The binder covers a surface of loops and helix residues where tryptophan, leucine and isoleucine side chains lie among charged groups. This surface belongs to the target, a bacterial 2-C-methyl-D-erythritol 4-phosphate cytidylyltransferase. All structures and outcomes here come from model predictions, not from experiments.

The target sequence: MKQDLNKNVSAIIVAGGSSTRMGFDKIFAKLGDKSVIEHSICAFLNCDFINDIILVINENTATQLDELIVSMKTDIEIKIVLGGETRKNSVNNGLKKLDQSCDFVAIHDGARPWINPRQIQRVLQEAKKIGAAASGRPLTDTIKKCDNNNIVSESISRENVWAMETPQIFDREIITQAYDEILKKNIEVTDEVSAVTYFGKPVKIVQNEWINPKVTFPEDLNLIAPS

The starting design, a helical minibinder of 80 residues: NEEAKRKLYLLFLAVIFIIMGRGEYDLAEELQEAYLEAAKGDEEAKEKFLEIAKEALEENGADYEKIKKMVEKILEEIKQ

Computed backbone of the complex, before any changes:
């Protein structure tokens, strides 16, 4: 029974990315009965505060995702929305479909199937306090700045430098207003945190204690697929 | 050795993916803890990681004996 007012988060899962006509979209790679994108969706379905899910996809994957959603047999509404040419446009298309009853928006990469629902909850808890929060972790590797020939030009301190992850969770009015501004001014952003900080609102990074890599190479999946 | 560490990481990703696909997030957290400590050389953690991995892989119909030997070999290589 879904009448708890604590279900106040709409989740936008960005599942579109450029793919070649010769390649397979990695989000449909399977391990056992479930694909990468299914795992990402299921992590949110395992959160009791999620009201609905908005999948932002490319046109080439729409039919496959429709079939997938039917097979999941969930009471949570899952909407399919076509993305745009950029992440900014794709996220904006998702924002246009938010449930009006939800006060918060979670934005997540569909290619991050290992996200722990406890981390989603922790990020939401901080977003409720200051309006915006995002999953991240401190950099542990040494980093260097290089010139265009890959020659080291300087060492960079990693003190207070964080690797950004998703989910990124925002008060609905904050993220909506931030996106309205960056679209009107044609501001380039690499993630939703950047849009909100450009808008002048603080964002809390919540350290992730659990694995949350993005699936980026086909060989990441070779050990997963049964043969 | 870096190749052995990478192979263990990929195996860990596969096993945790199976476990999380079943909704067993408490077990996934236990697996991650065991993986991290096993990669540092903790023998008790190696046994726990192998036990959880064995159970998860058997349920997916994998050729378990070959994979068990691979896991054990990777864990031994990481001690060096």
């Amino acid at each position: 029974m879904k009448q708890d007012l604590n279900k106040n988060v709409s989740a936008i899962i960005v599942a579109g990315g450029s793919s070649t006509r010769m390649g397979f979209d990695k989000i449909f790679a399977k391990l056992g009965d479930k694909s990468v994108i299914e795992h990402s969706i299921c992590a949110f379905l395992n959160c009791d505060f999620i009201n609905d899910i908005i999948l932002v996809i490319n046109e080439n994957t729409a039919t496959q995702l429709d079939e997938l959603i039917v097979s999941m047999k969930t009471d949570i509404e899952i909407k399919i929305v076509l993305g745009g040419e950029t992440r900014k446009n794709s996220v904006n298309n998702g924002l246009k479909k938010l449930d009006q009853s939800c006060d918060f928006v979670a934005i997540h990469d569909g290619a991050r199937p290992w996200i722990n629902p406890r981390q989603i909850q922790r990020v939401l808890q901080e977003a409720k306090k200051i309006g915006a929060a995002a999953s991240g972790r401190p950099l542990t590797d040494t980093i260097k700045k290089c010139d265009n020939n890959n020659i080291v030009s300087e060492s960079i301190s990693r003190e207070n430098v964080w690797a950004m992850e998703t989910p990124q969770i925002f008060d609905r009015e904050i993220i909506t207003q931030a996106y309205d501004e960056i679209l009107k001014k044609n501001i380039e952003v690499t993630d939703e945190v950047s849009a909100v900080t450009y808008f002048g609102k603080p964002v809390k990074i919540v350290q992730n204690e659990w694995i949350n890599p993005k699936v980026t190479f086909p060989e990441d999946l070779n050990l997963i697929a049964p043969s | 050795n870096e190749e052995a560490k990478r192979k263990l990481y990929l195996l860990f990703l596969a096993v945790i993916f199976i476990i999380m696909g079943r909704g067993e997030y408490d077990l996934a957290e236990e697996l991650q803890e065991a993986y991290l400590e096993a990669a540092k050389g903790d023998e008790e953690a190696k046994e726990k990681f192998l036990e959880i991995a064995k159970e998860a892989l058997e349920e997916n119909g994998a050729d378990y004996e070959k994979i068990k030997k691979m896991v054990e070999k990777i864990l031994e290589e990481i001690k060096q």

Each step edits the parent sequence, meaning the best design so far.

## Step 1

Does Leu10Lys+Gly21Thr+Gln32Tyr improve, impair or maintain binding? It likely impairs it greatly, and no reliable complex is predicted. In the parent sequence, Leu10 rests against target Asp220, Gly21's backbone hydrogen-bonds to target Lys34, and Gln32 bonds to the backbone of target Glu209 and Ile211. Any of the edits could be responsible.

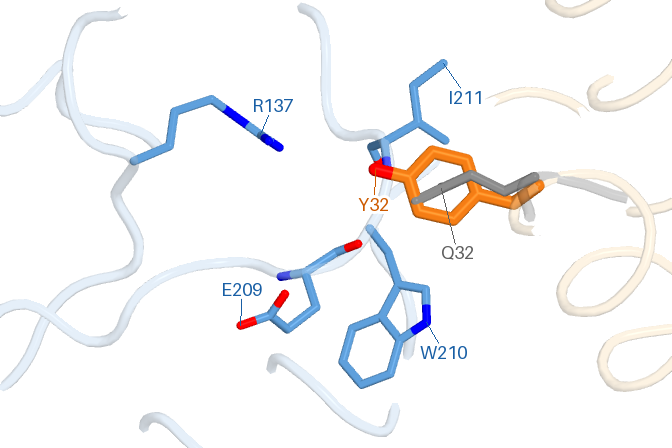
Gln32Tyr is overlaid on the earlier pose, old side chain gray and new orange, with target Glu209, Trp210 and Ile211 in blue. These views use one predicted model apiece and draw its polar contacts as dashes; the description keeps to bonds found in a majority of the models.

## Step 2

Is the binder weaker or stronger with Asn60Tyr? It is predicted to be much stronger, and the edit is kept. Asn60, in helix 3, only grazes target Gly32, whereas tyrosine lies against target Leu31, Gly32, Ile224 and Pro226. Its broad ring probably suits this largely nonpolar patch, bridging two target loops.

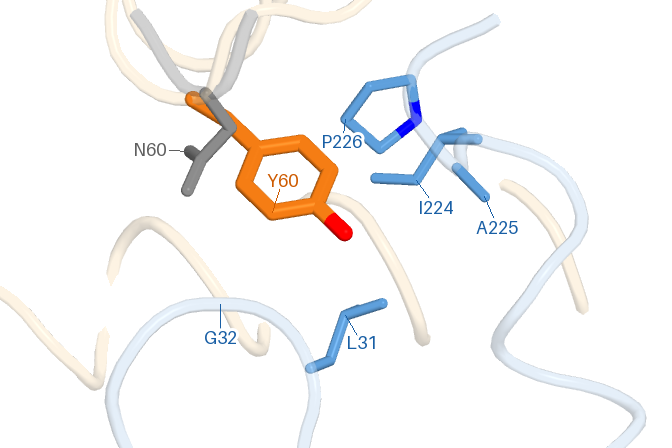
Asn60Tyr is shown with target Leu31, Gly32, Ile224 and Pro226.

## Step 3

How does Val15Ile+Ile16Lys rank against the parent sequence? Above it in predicted binding, so both helix 1 edits carry forward. Position 15 still only brushes target Ile224. Position 16 trades packing against target Ile211 for a hydrogen bond to its backbone and contact with target Trp114. Lysine's long, amine-tipped chain can do both, though its contribution is not isolated.

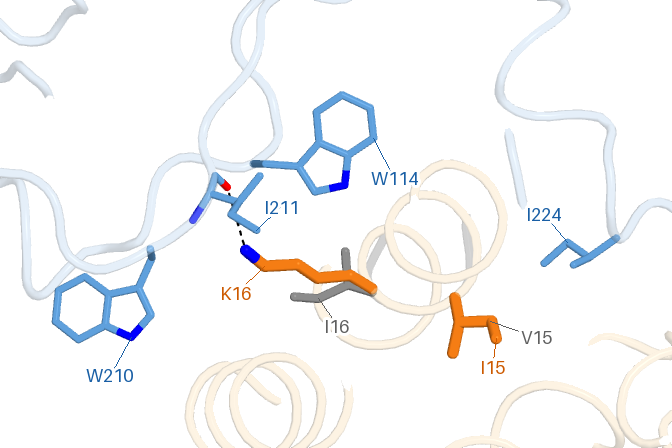
Ile16Lys and Val15Ile are shown with target Trp114, Ile211 and Ile224.

## Step 4

What does Tyr25Val+Ile67Phe do to binding? It likely impairs it severely. In helix 2, Tyr25 reaches target Asn46 and Pro117, but valine keeps only Pro117. Position 67, in helix 4, touches target Ile224 either way. The binder shifts, perhaps because one side chain shrinks while the other grows.

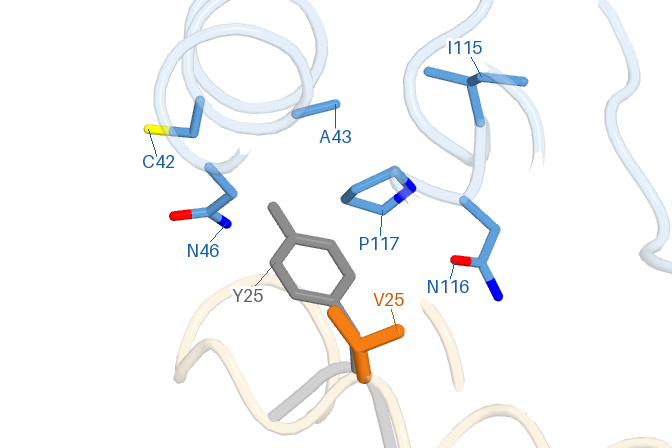
Tyr25Val is shown with target Asn46 and Pro117.

## Step 5

Weaker or stronger with Ile15Glu+Ile18Ala? Much weaker, by prediction. Ile18 sits against target Leu31 and Ile224, and Ile15 skims the latter, but neither replacement holds a lasting contact. Stripping nonpolar bulk from helix 1 and adding charge near a greasy patch could both hurt.

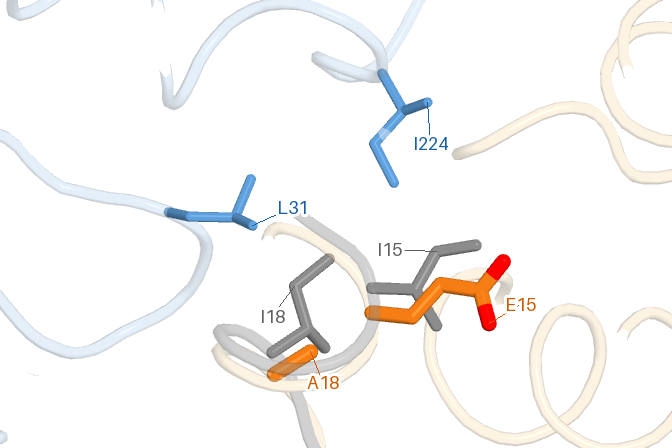
Ile18Ala and Ile15Glu are shown with target Leu31 and Ile224.

## Step 6

Where does Met20Tyr+Tyr35Met rank? Far below the parent sequence in predicted binding, with no dependable placement on the target. Met20 normally leans on target Trp114, while Tyr35 hardly reaches target Ile211. A rigid ring may not fit where flexible methionine does, but the edits cannot be separated.

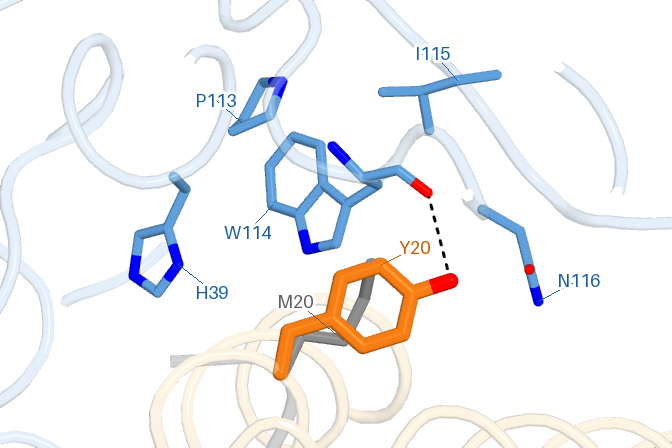
Met20Tyr is shown with target His39, Pro113 and Trp114.

## Step 7

Does Gln32Met help, harm or preserve binding? It likely harms it greatly, leaving the binder's placement uncertain. From helix 2, Gln32 hydrogen-bonds to the backbone of target Glu209 and Ile211 and lies against Trp210 and Ile211. Methionine has similar reach but no amide, which suggests that those bonds matter.

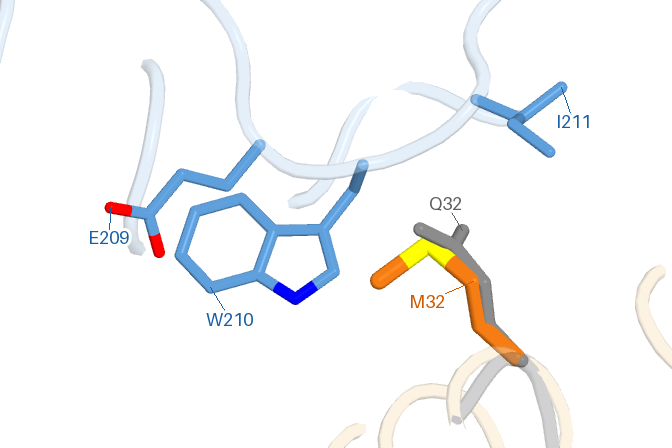
Gln32Met is overlaid on the earlier pose beside target Glu209, Trp210 and Ile211.

## Step 8

Is binding weaker or stronger with Met20Leu+Asp26Tyr+Glu29Asp? It is predicted to be far weaker. Leu20 still meets target Trp114, and Tyr26 gives up only a faint touch on target Arg118. Asp29 retains the hydrogen bond to target Asn116 and salt bridge to Arg118. Backbone bonds to target His39 disappear elsewhere, but the contacts do not clearly explain so large a drop.

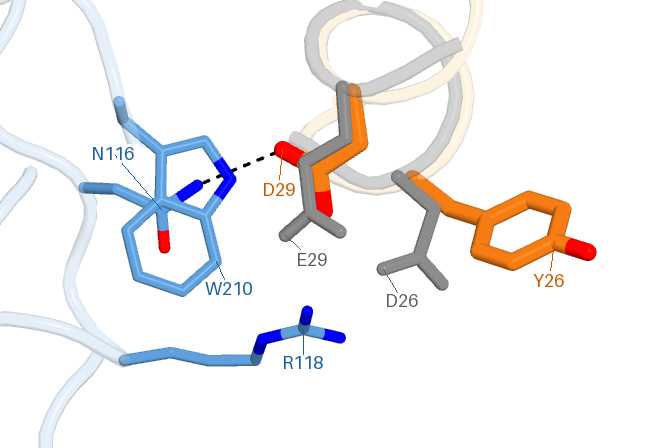
Glu29Asp and Asp26Tyr are shown with target Asn116, Arg118 and Trp210.

## Step 9

How does Arg6Gly+Glu29Leu+Gly61Tyr compare with the parent sequence? Its predicted binding falls far below, and no trustworthy complex emerges. Leucine cannot reproduce Glu29's polar links to target Asn116 and Arg118. Arg6 and Gly61 only graze the target, but adding or removing glycine could also disturb the binder's shape.

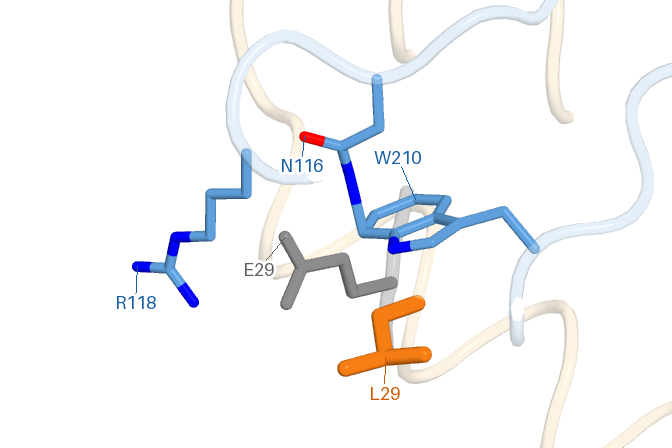
Glu29Leu is shown with target Asn116, Arg118 and Trp210.

## Step 10

Does Asp26Asn+Gln32Asn improve, impair or maintain binding? It likely impairs it. Asn32 keeps the backbone bond to target Ile211 but loses the one to Glu209, plausibly because it is a carbon shorter. Position 26 also loses its charge and its marginal contact with target Arg118.

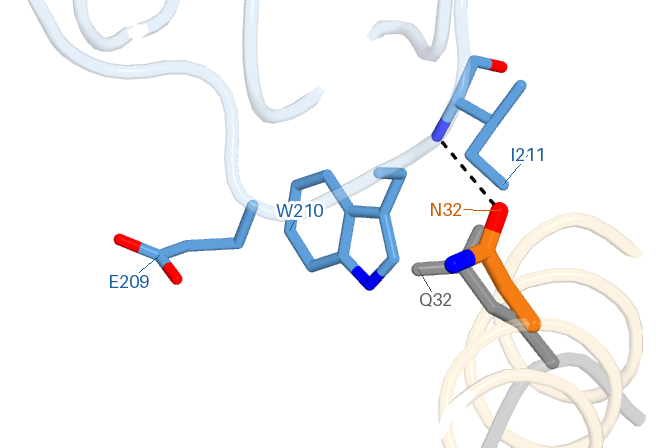
Gln32Asn is shown with target Glu209, Trp210 and Ile211.

## Step 11

Weaker or stronger with Gly21Tyr+Tyr60Thr+Ala62Tyr? Much weaker, as modelled. Tyr21 replaces glycine's backbone bonds with contacts to target Lys34, Glu38, His39 and Cys42. Tyr62, unlike alanine, reaches much of Tyr60's patch. However, Thr60 lets go of the target, and binder Ile18 loses its packing. The new rings apparently do not compensate.

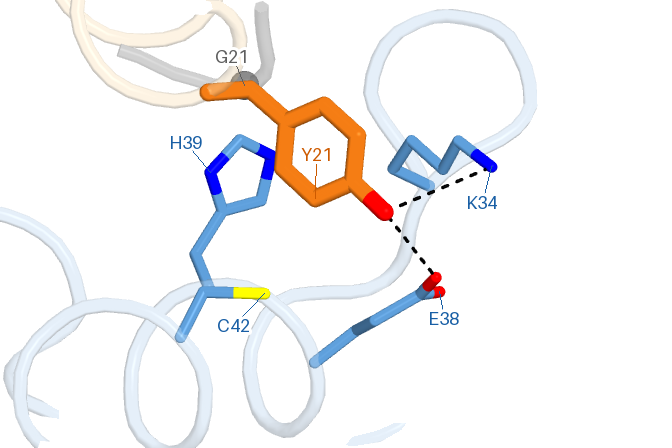
Gly21Tyr is shown with target Lys34, Glu38, His39 and Cys42.

## Step 12

Where does Gly61Met rank? Far below the parent sequence in predicted binding, without a convincing bound arrangement. Gly61 scarcely meets target Pro226, so lost contact explains little. The loop following binder Tyr60 may need glycine's small size or backbone freedom.

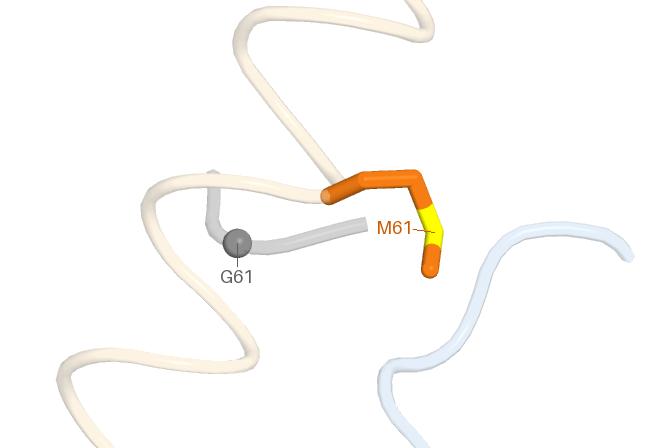
Gly61Met is overlaid on the earlier pose, with no target residue near enough to draw.

## Step 13

What does Leu10Ile+Phe17Leu do to binding? It likely maintains it, and the parent sequence stays. Ile10 keeps leucine's contacts with target Asp220 and Leu223. Leu17 still meets target Leu31, His39, Pro113 and Trp114 but loses Val36 and Leu221, so the aromatic ring seems dispensable.

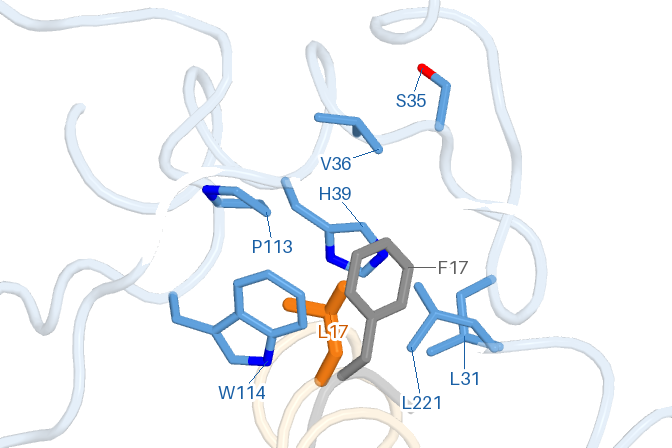
Phe17Leu is shown with target Leu31, Val36, His39, Trp114 and Leu221.

## Step 14

Is the binder weaker or stronger with Arg6Gln+Leu10Ile? Neither, by prediction, and the edits are not kept. Gln6 drops a glancing contact with target Asp220, while Ile10 again preserves leucine's packing.

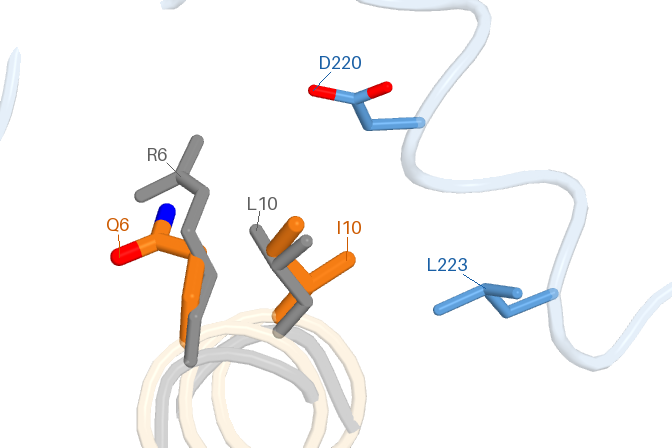
Leu10Ile and Arg6Gln are shown with target Asp220 and Leu223.

## Step 15

How does Leu11Ile+Lys16Ala+Phe17Ala rank against the parent sequence? Above it in predicted binding, and all three edits are kept. Position 11 stays against target Leu223. Ala16 loses the bond to target Ile211, and Ala17 retains only target Leu31. Meanwhile, binder Leu10 and Leu13 gain contact with target Leu221. Smaller side chains may let helix 1 settle differently, but the contacts do not fully explain the gain.

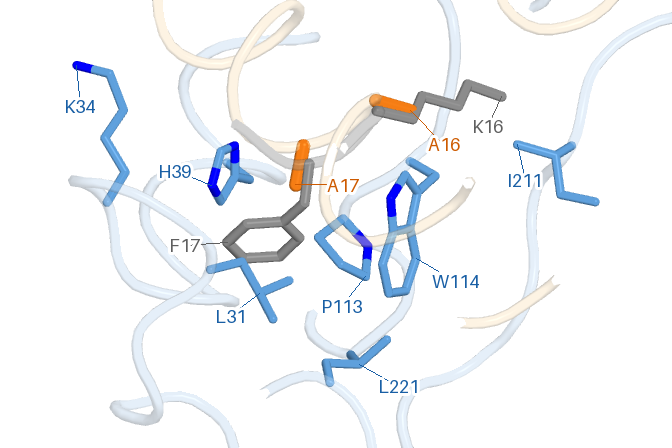
Phe17Ala and Lys16Ala are shown with target Leu31, Trp114, Ile211 and Leu221.

## What this target wants

The best design comes from step 15 and is predicted to bind far better than the start. It carries Leu11Ile+Val15Ile+Ile16Ala+Phe17Ala+Asn60Tyr.

Its sequence: NEEAKRKLYLIFLAIAAIIMGRGEYDLAEELQEAYLEAAKGDEEAKEKFLEIAKEALEEYGADYEKIKKMVEKILEEIKQ

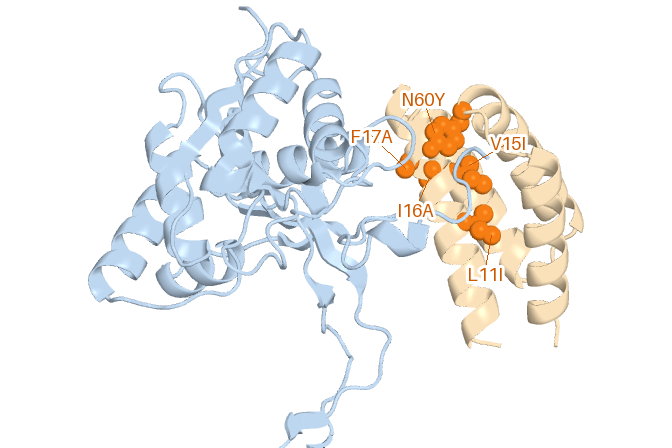
The final complex shows the target in pale blue and the binder in pale orange, with side chains changed from the start as orange spheres.

The predictions favor tyrosine at binder position 60, against target Gly32 and Pro226, followed by glycine at 61. They also favor glutamine at 32, whose amide reaches the backbone of target Glu209 and Ile211. Single edits support all three preferences.

Less directly, the predictions favor Glu29 facing target Asn116 and Arg118, Tyr25 over target Pro117, and a nonpolar helix 1 face, with Leu10, Leu13 and Met20 covering target Leu221 and Trp114. Positions 16 and 17 can be small, at least alongside Ile11. Methionine at 32 or 61 is best avoided, and the combined edits caution against enlarging Gly21, shrinking Ile18 or Tyr25, or placing charge at 10 or 15.